User: The target is L-2-amino-thiazoline-4-carboxylic acid hydrolase: MKDLPILERRRIEAMILKHVFDVIVERAGREEAEAVIGETCSRSAIEQGKTLAADLDHAPTLEDFAAIMPNWTREDALQIEPIEMSAEKMDFNVTRCRYAEMYREMGLGDIGHLLSCNRDGDFCIGYNPEIEMTRTQTIMKGARHCDFRYRMKKG

The starting design is a 92-residue minibinder: GEAEIRRLAQETLDLFKEISPDAAERFRYNYRFFRASVREAGPDNPAALAAHAGFFYRFVRRTLREFAELSSPELRREILRLVRRLIRAVTQ

Co-folded model of the target and the binder:
């Protein structure tokens, strides 16, 4: 049984998706290649969210989400600046993103948002759509930090 | 003070490391959020401080339950004792 850090999993995925992207660009143009890669990664993220939610016997809470966040941060893949955590909100900034660094080294910086950043909101759709994520800027697109703001919808 | 807080946090982290690297990472991650939450709330909001302390304590207990097969009851009791002291030091 292998327990690959998510950073390494994303690397392996990117090695093949780079070629898929290039082939689609050659056949149908860049806009179509971005659409296909984006949709593929979004579906994968939703499925990942559903898979992790299925491990629970209840609808996931922010407490549950906090417990699995180390899957993304382990081995220093993300440097996090915590702001606040409660049952209703989880706020933090990401000040260093090894995913962004990895994609840039692979020559994939311009689509790294399709390969990783866009997964974050899609994960919540699968995990618990009552968890709302907002983020207005990312390191992947040149900002100094990613501003993650999670809220639990009130019923 | 801060020196006592650092000492308690490090002792607690070391005990979580005896359980597993994953348990230690969960503690470190959530402890950092606890500290940030206390700073965000400020000293003049005792209801918010109590709520953050309760959330953090529940998280620690949850982690200990999830890793119960990798730890003795004695180790888990010692962790909870340290965490209660740590919470008092941080919120007072």
């Amino acid at each position: 049984m292998k327990d690959l850090p998510i950073l390494e999993r994303r690397r392996i995925e990117a090695m093949i998706l780079k070629h898929v992207f290039d082939v689609i660009v050659e056949r149908a143009g860049r806009e179509e290649a971005e659409a296909v890669i984006g949709e593929t990664c979004s579906r994968s993220a939703i499925e990942q969210g559903k898979t992790l939610a299925a491990d629970l016997d209840h609808a996931p809470t922010l407490e549950d989400f906090a417990a699995i966040m180390p899957n993304w941060t382990r081995e220093d893949a993300l440097q996090i600046e915590p702001i606040e955590m409660s049952a209703e909100k989880m706020d933090f900034n990401v000040t260093r993103c090894r995913y962004a660094e990895m994609y840039r080294e692979m020559g994939l910086g311009d689509i790294g948002h399709l390969l990783s950043c866009n997964r974050d909101g899609d994960f919540c759709i699968g995990y618990n759509p009552e968890i709302e994520m907002t983020r207005t800027q990312t390191i992947m697109k040149g900002a100094r930090h990613c501003d993650f703001r999670y809220r639990m919808k009130k019923g | 003070g801060e020196a006592e807080i650092r000492r308690l946090a490090q002792e607690t982290l070391d005990l979580f490391k005896e359980i597993s690297p994953d348990a230690a990472e969960r503690f470190r991650y959530n402890y950092r959020f606890f500290r940030a939450s206390v700073r965000e709330a400020g000293p003049d909001n005792p209801a918010a401080l109590a709520a953050h302390a309760g959330f953090f304590y529940r998280f620690v207990r949850r982690t200990l339950r999830e890793f119960a097969e990798l730890s003795s009851p004695e180790l888990r009791r010692e962790i909870l004792r340290l965490v209660r002291r740590l919470i008092r030091a941080v919120t007072q």

How does it sit?

Reply: Binder helix 2 lies against a target strand, with R32, F33, A36 and S37 meeting the target's I80 to M85. In binder helix 3, F55, F59 and R62 reach a target helix at E63, A67 and D64, respectively. All structures and binding effects here are computed, not measured.

User: What about R to Y at binder position 62, which forms a salt bridge with target D64?

Reply: Predicted binding is essentially unchanged, so the start remains the reference, the design to beat. Tyrosine only grazes target E63, but new packing by binder E40 and F59 may offset the lost bridge.

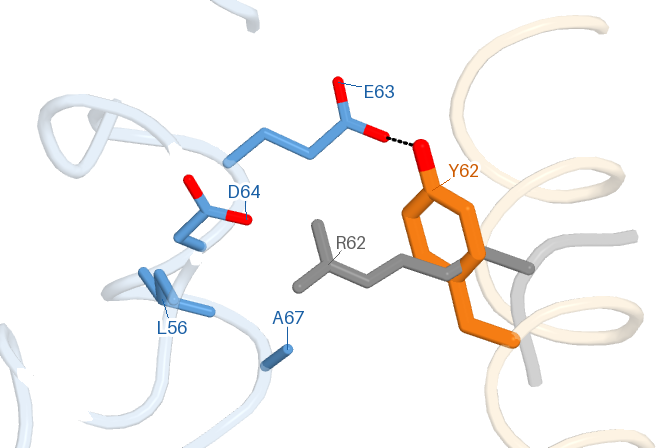
R to Y at position 62 near target E63 and D64, with the old side chain gray, the new orange and target residues blue. Only one of the repeated predictions is pictured each time, with dashes for its possible hydrogen bonds; a bond that most other predictions lack is treated as absent in the text.

User: And Y to F at position 29, which rests on target M69?

Reply: Predicted affinity rises, and this mutant becomes the reference. Phenylalanine keeps target M69 and adds P70 and I80. Shedding the hydroxyl probably suits these nonpolar neighbors.

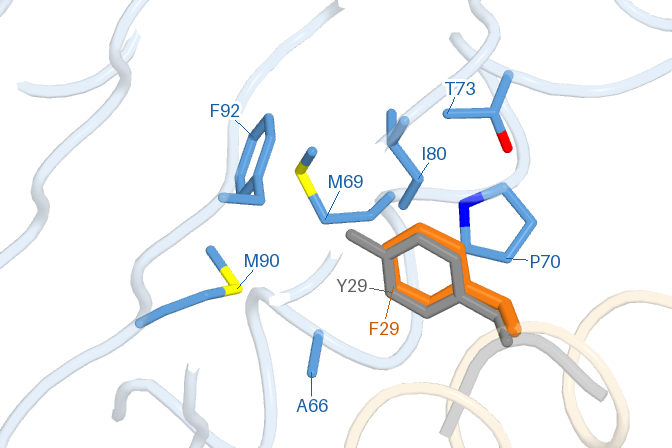
Y to F at position 29, with target M69, P70 and I80.

User: What about E to H at position 25 with R to K at position 26? The glutamate brushes target P70; the arginine packs there and hydrogen-bonds to target A67's backbone.

Reply: Predicted binding is much stronger, and both substitutions join the reference. Histidine lies against target P70, T73 and R74, hydrogen-bonding to T73 and the backbones of the other two. Lysine retains only the P70 contact. The histidine's bonds are a plausible cause, but neither substitution is tested alone.

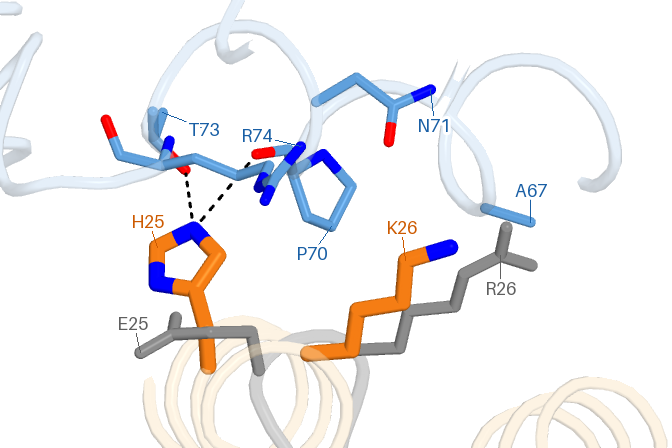
E to H at position 25 and R to K at position 26, with target P70, T73 and R74.

User: Binder F33 contacts target I80, P82, E84, M85 and F92. What does F to S at position 33 do?

Reply: It is predicted to destabilize the complex greatly. Serine reaches only target M85, and binder H25 and H52 each lose a hydrogen bond to the target backbone. A small polar group likely leaves this largely hydrophobic patch uncovered.

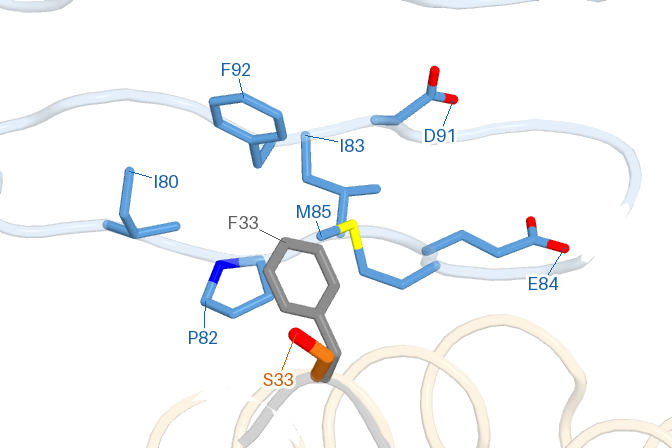
F to S at position 33, with target P82, M85 and F92.

User: And A to D at position 36, which sits against target P82 and I83?

Reply: Predicted affinity falls sharply. No reliable binding pose emerges, so the new contacts are unknown, though a larger, charged group may fit poorly against these nonpolar residues.

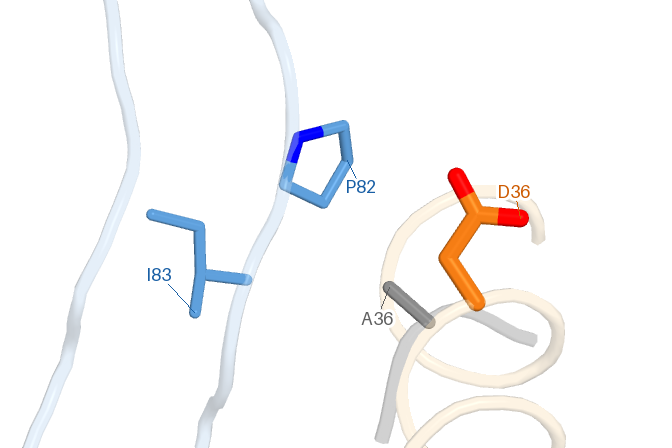
A to D at position 36, with target P82 and I83.

User: How about S to M at position 37 with R to N at position 62? Serine touches target E84 and hydrogen-bonds to M85's backbone; arginine now forms salt bridges with target E63 and D64 and touches A67.

Reply: This mutant scores far below the reference, and its placement is uncertain. Methionine lacks serine's hydroxyl and asparagine lacks arginine's charge, so either or both could be responsible.

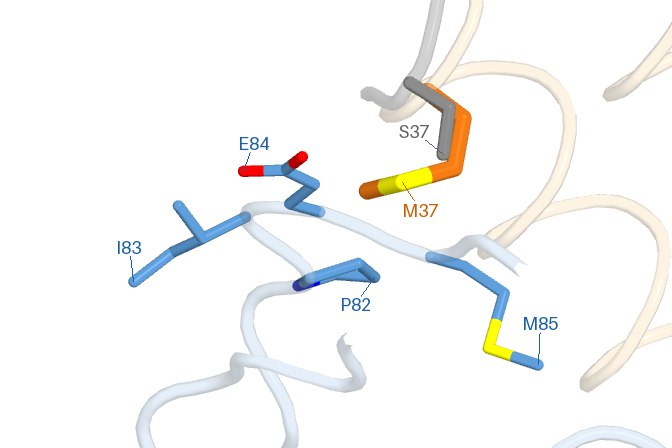
S to M at position 37, with target E84 and M85.

User: What of F to G at position 33, where the ring covers the patch around target P82 and M85?

Reply: Predicted binding is weaker. Glycine scarcely reaches those two residues, and binder H25 and H52 again lose hydrogen bonds. The missing hydrophobic bulk is the likely cost.

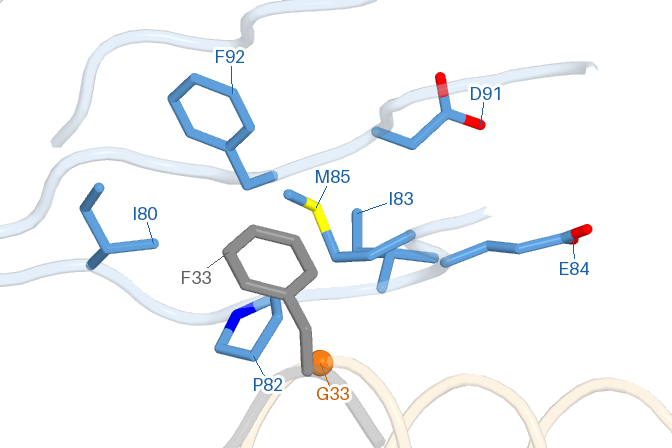
F to G at position 33, with target P82, M85 and F92.

User: And D to P at position 22, the salt-bridge partner of target R74?

Reply: The substitution is predicted to destabilize the complex. Proline makes no consistent target contact, suggesting that the charge pair matters, although altered backbone geometry could contribute.

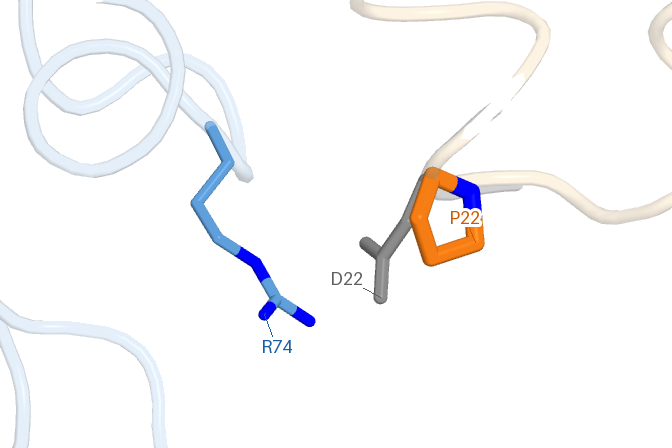
D to P at position 22, with target R74.

User: What about F to Y at position 33, adding a hydroxyl to the ring that meets target M85 and F92?

Reply: Predicted affinity falls steeply. There is no dependable pose to explain why, but the hydroxyl may be crowded or buried without a partner.

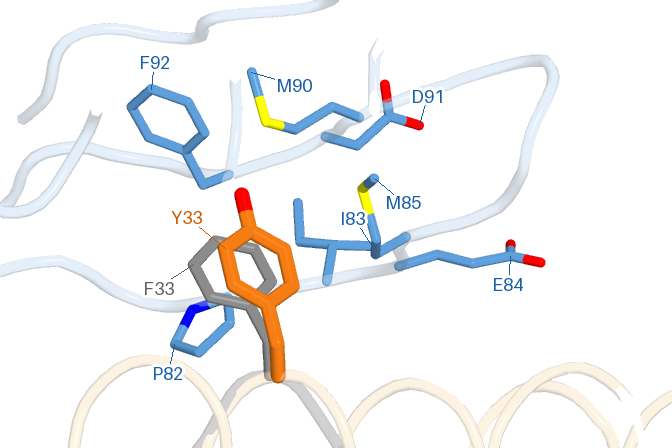
F to Y at position 33, with target M85, M90 and F92.

User: And F to M at position 33, on that same patch?

Reply: It scores about level with the reference, which keeps phenylalanine. Methionine touches just target P82 and M85, yet its flexible nonpolar chain apparently fills enough of the space.

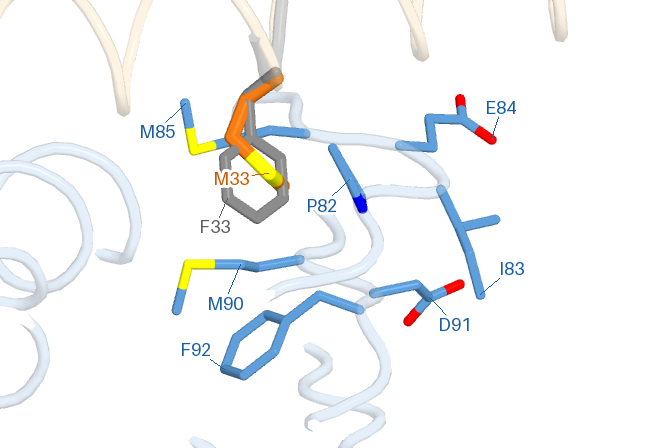
F to M at position 33, with target P82, M85 and F92.

User: Binder F59 touches target E63, A66, A67 and M85. How does F to L at position 59 fare?

Reply: It is predicted to stabilize the complex and enters the reference. Leucine contacts only target A67, while binder F55 gains target A66 and binder R58 gains target E63. The smaller side chain may let its neighbors settle closer, outweighing hydrogen bonds lost by binder H25 and H52.

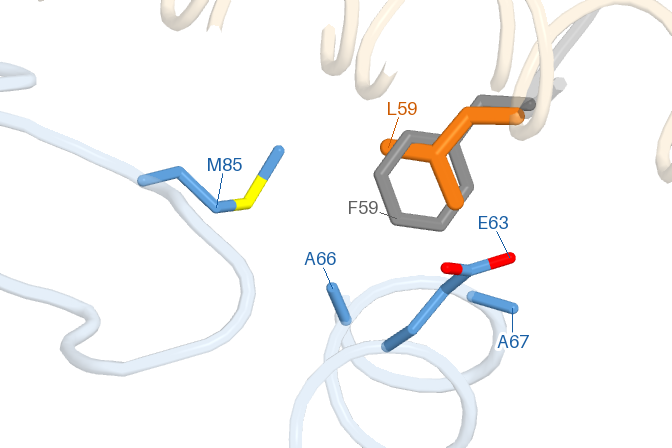
F to L at position 59, with target E63, A66 and A67.

User: What about F to G at position 55, whose ring spans target E63, A66, M85, S86 and A87?

Reply: Predicted affinity hardly moves, and the reference stands. Glycine merely skims target E63. Binder H25 and H52 regain their hydrogen bonds, which might compensate, but the contacts do not fully explain this tolerance.

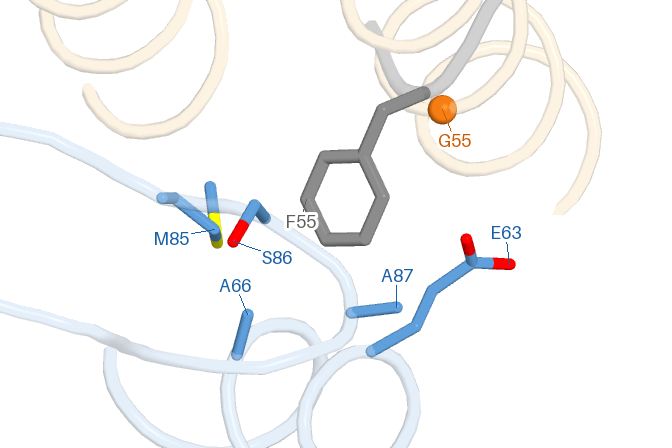
F to G at position 55, with target E63, M85 and S86.

User: And E to K at position 40, which sits near the like-charged target E84?

Reply: Predicted binding stays about the same, so glutamate remains. Lysine lies against target E84, while binder H52 loses that contact. The repulsion may have been minor.

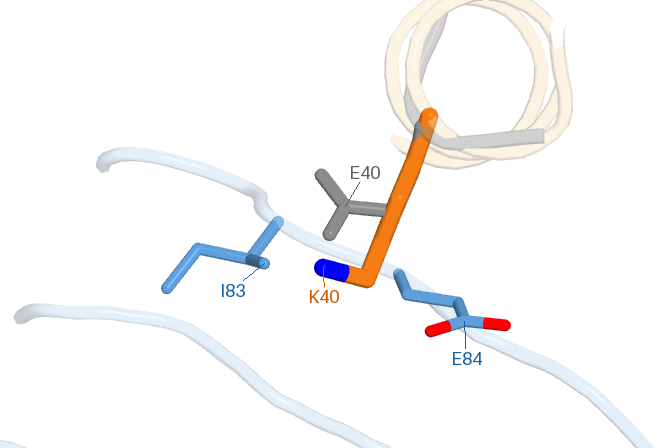
E to K at position 40, with target I83 and E84.

User: How about F to H at position 29 with S to W at position 37? Phenylalanine contacts target M69, P70, T73 and I80; serine meets target E84 and M85's backbone.

Reply: The pair scores below the reference. Histidine keeps only target P70, and tryptophan touches target E84 without serine's hydrogen bond. Reduced nonpolar packing, the lost bond or both could account for it.

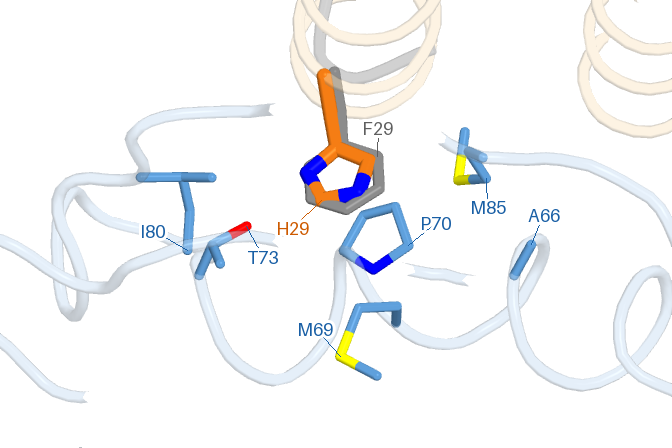
F to H at position 29, with target M69, P70 and I80.

User: And F to Y at position 55, where the ring lies across target E63, A66 and M85 to A87?

Reply: Predicted affinity holds steady, leaving the reference unchanged. Tyrosine loses target A66 but hydrogen-bonds to S86's backbone, perhaps just repaying the cost of taking its hydroxyl out of water.

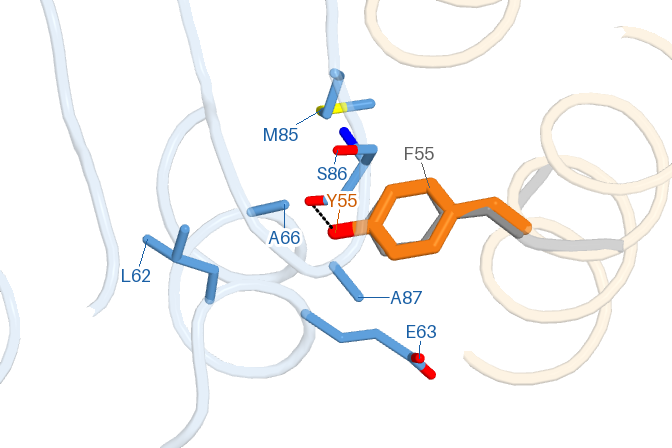
F to Y at position 55, with target E63, M85 and S86.

User: Which design ranks highest overall?

Reply: The one combining E to H at position 25, R to K at position 26, Y to F at position 29 and F to L at position 59. Its modelled interface is confident, and predicted binding is much stronger than at the start.

Its sequence is: GEAEIRRLAQETLDLFKEISPDAAHKFRFNYRFFRASVREAGPDNPAALAAHAGFFYRLVRRTLREFAELSSPELRREILRLVRRLIRAVTQ

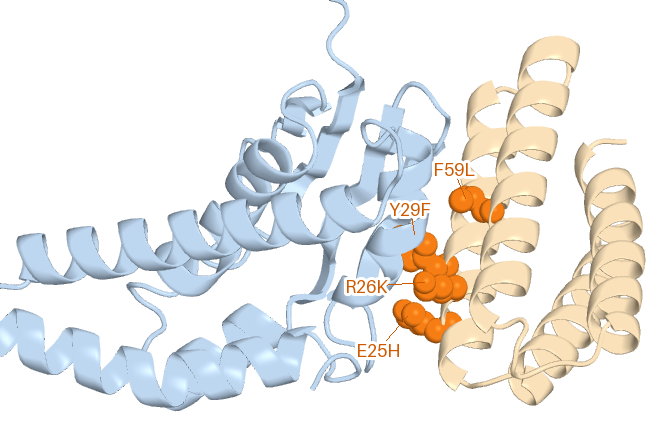
The final complex, with the target pale blue, the binder pale orange and side chains differing from the start as orange spheres.

User: What does this target want from a binder?

Reply: The predictions favor a nonpolar center on binder helix 2: phenylalanine at 29 against target M69, P70 and I80, phenylalanine or methionine at 33 against target P82 and M85, and alanine at 36. Nearby, they favor aspartate at 22 facing target R74, and a hydrogen-bonding histidine at 25 together with lysine at 26. On helix 3, leucine is preferred to phenylalanine at 59. Binder positions 40, 55 and 62 tolerate the single substitutions tried.

They disfavor serine, glycine or tyrosine at 33, aspartate at 36 and proline at 22. Keeping serine at 37 looks prudent, though it is only ever replaced alongside another residue.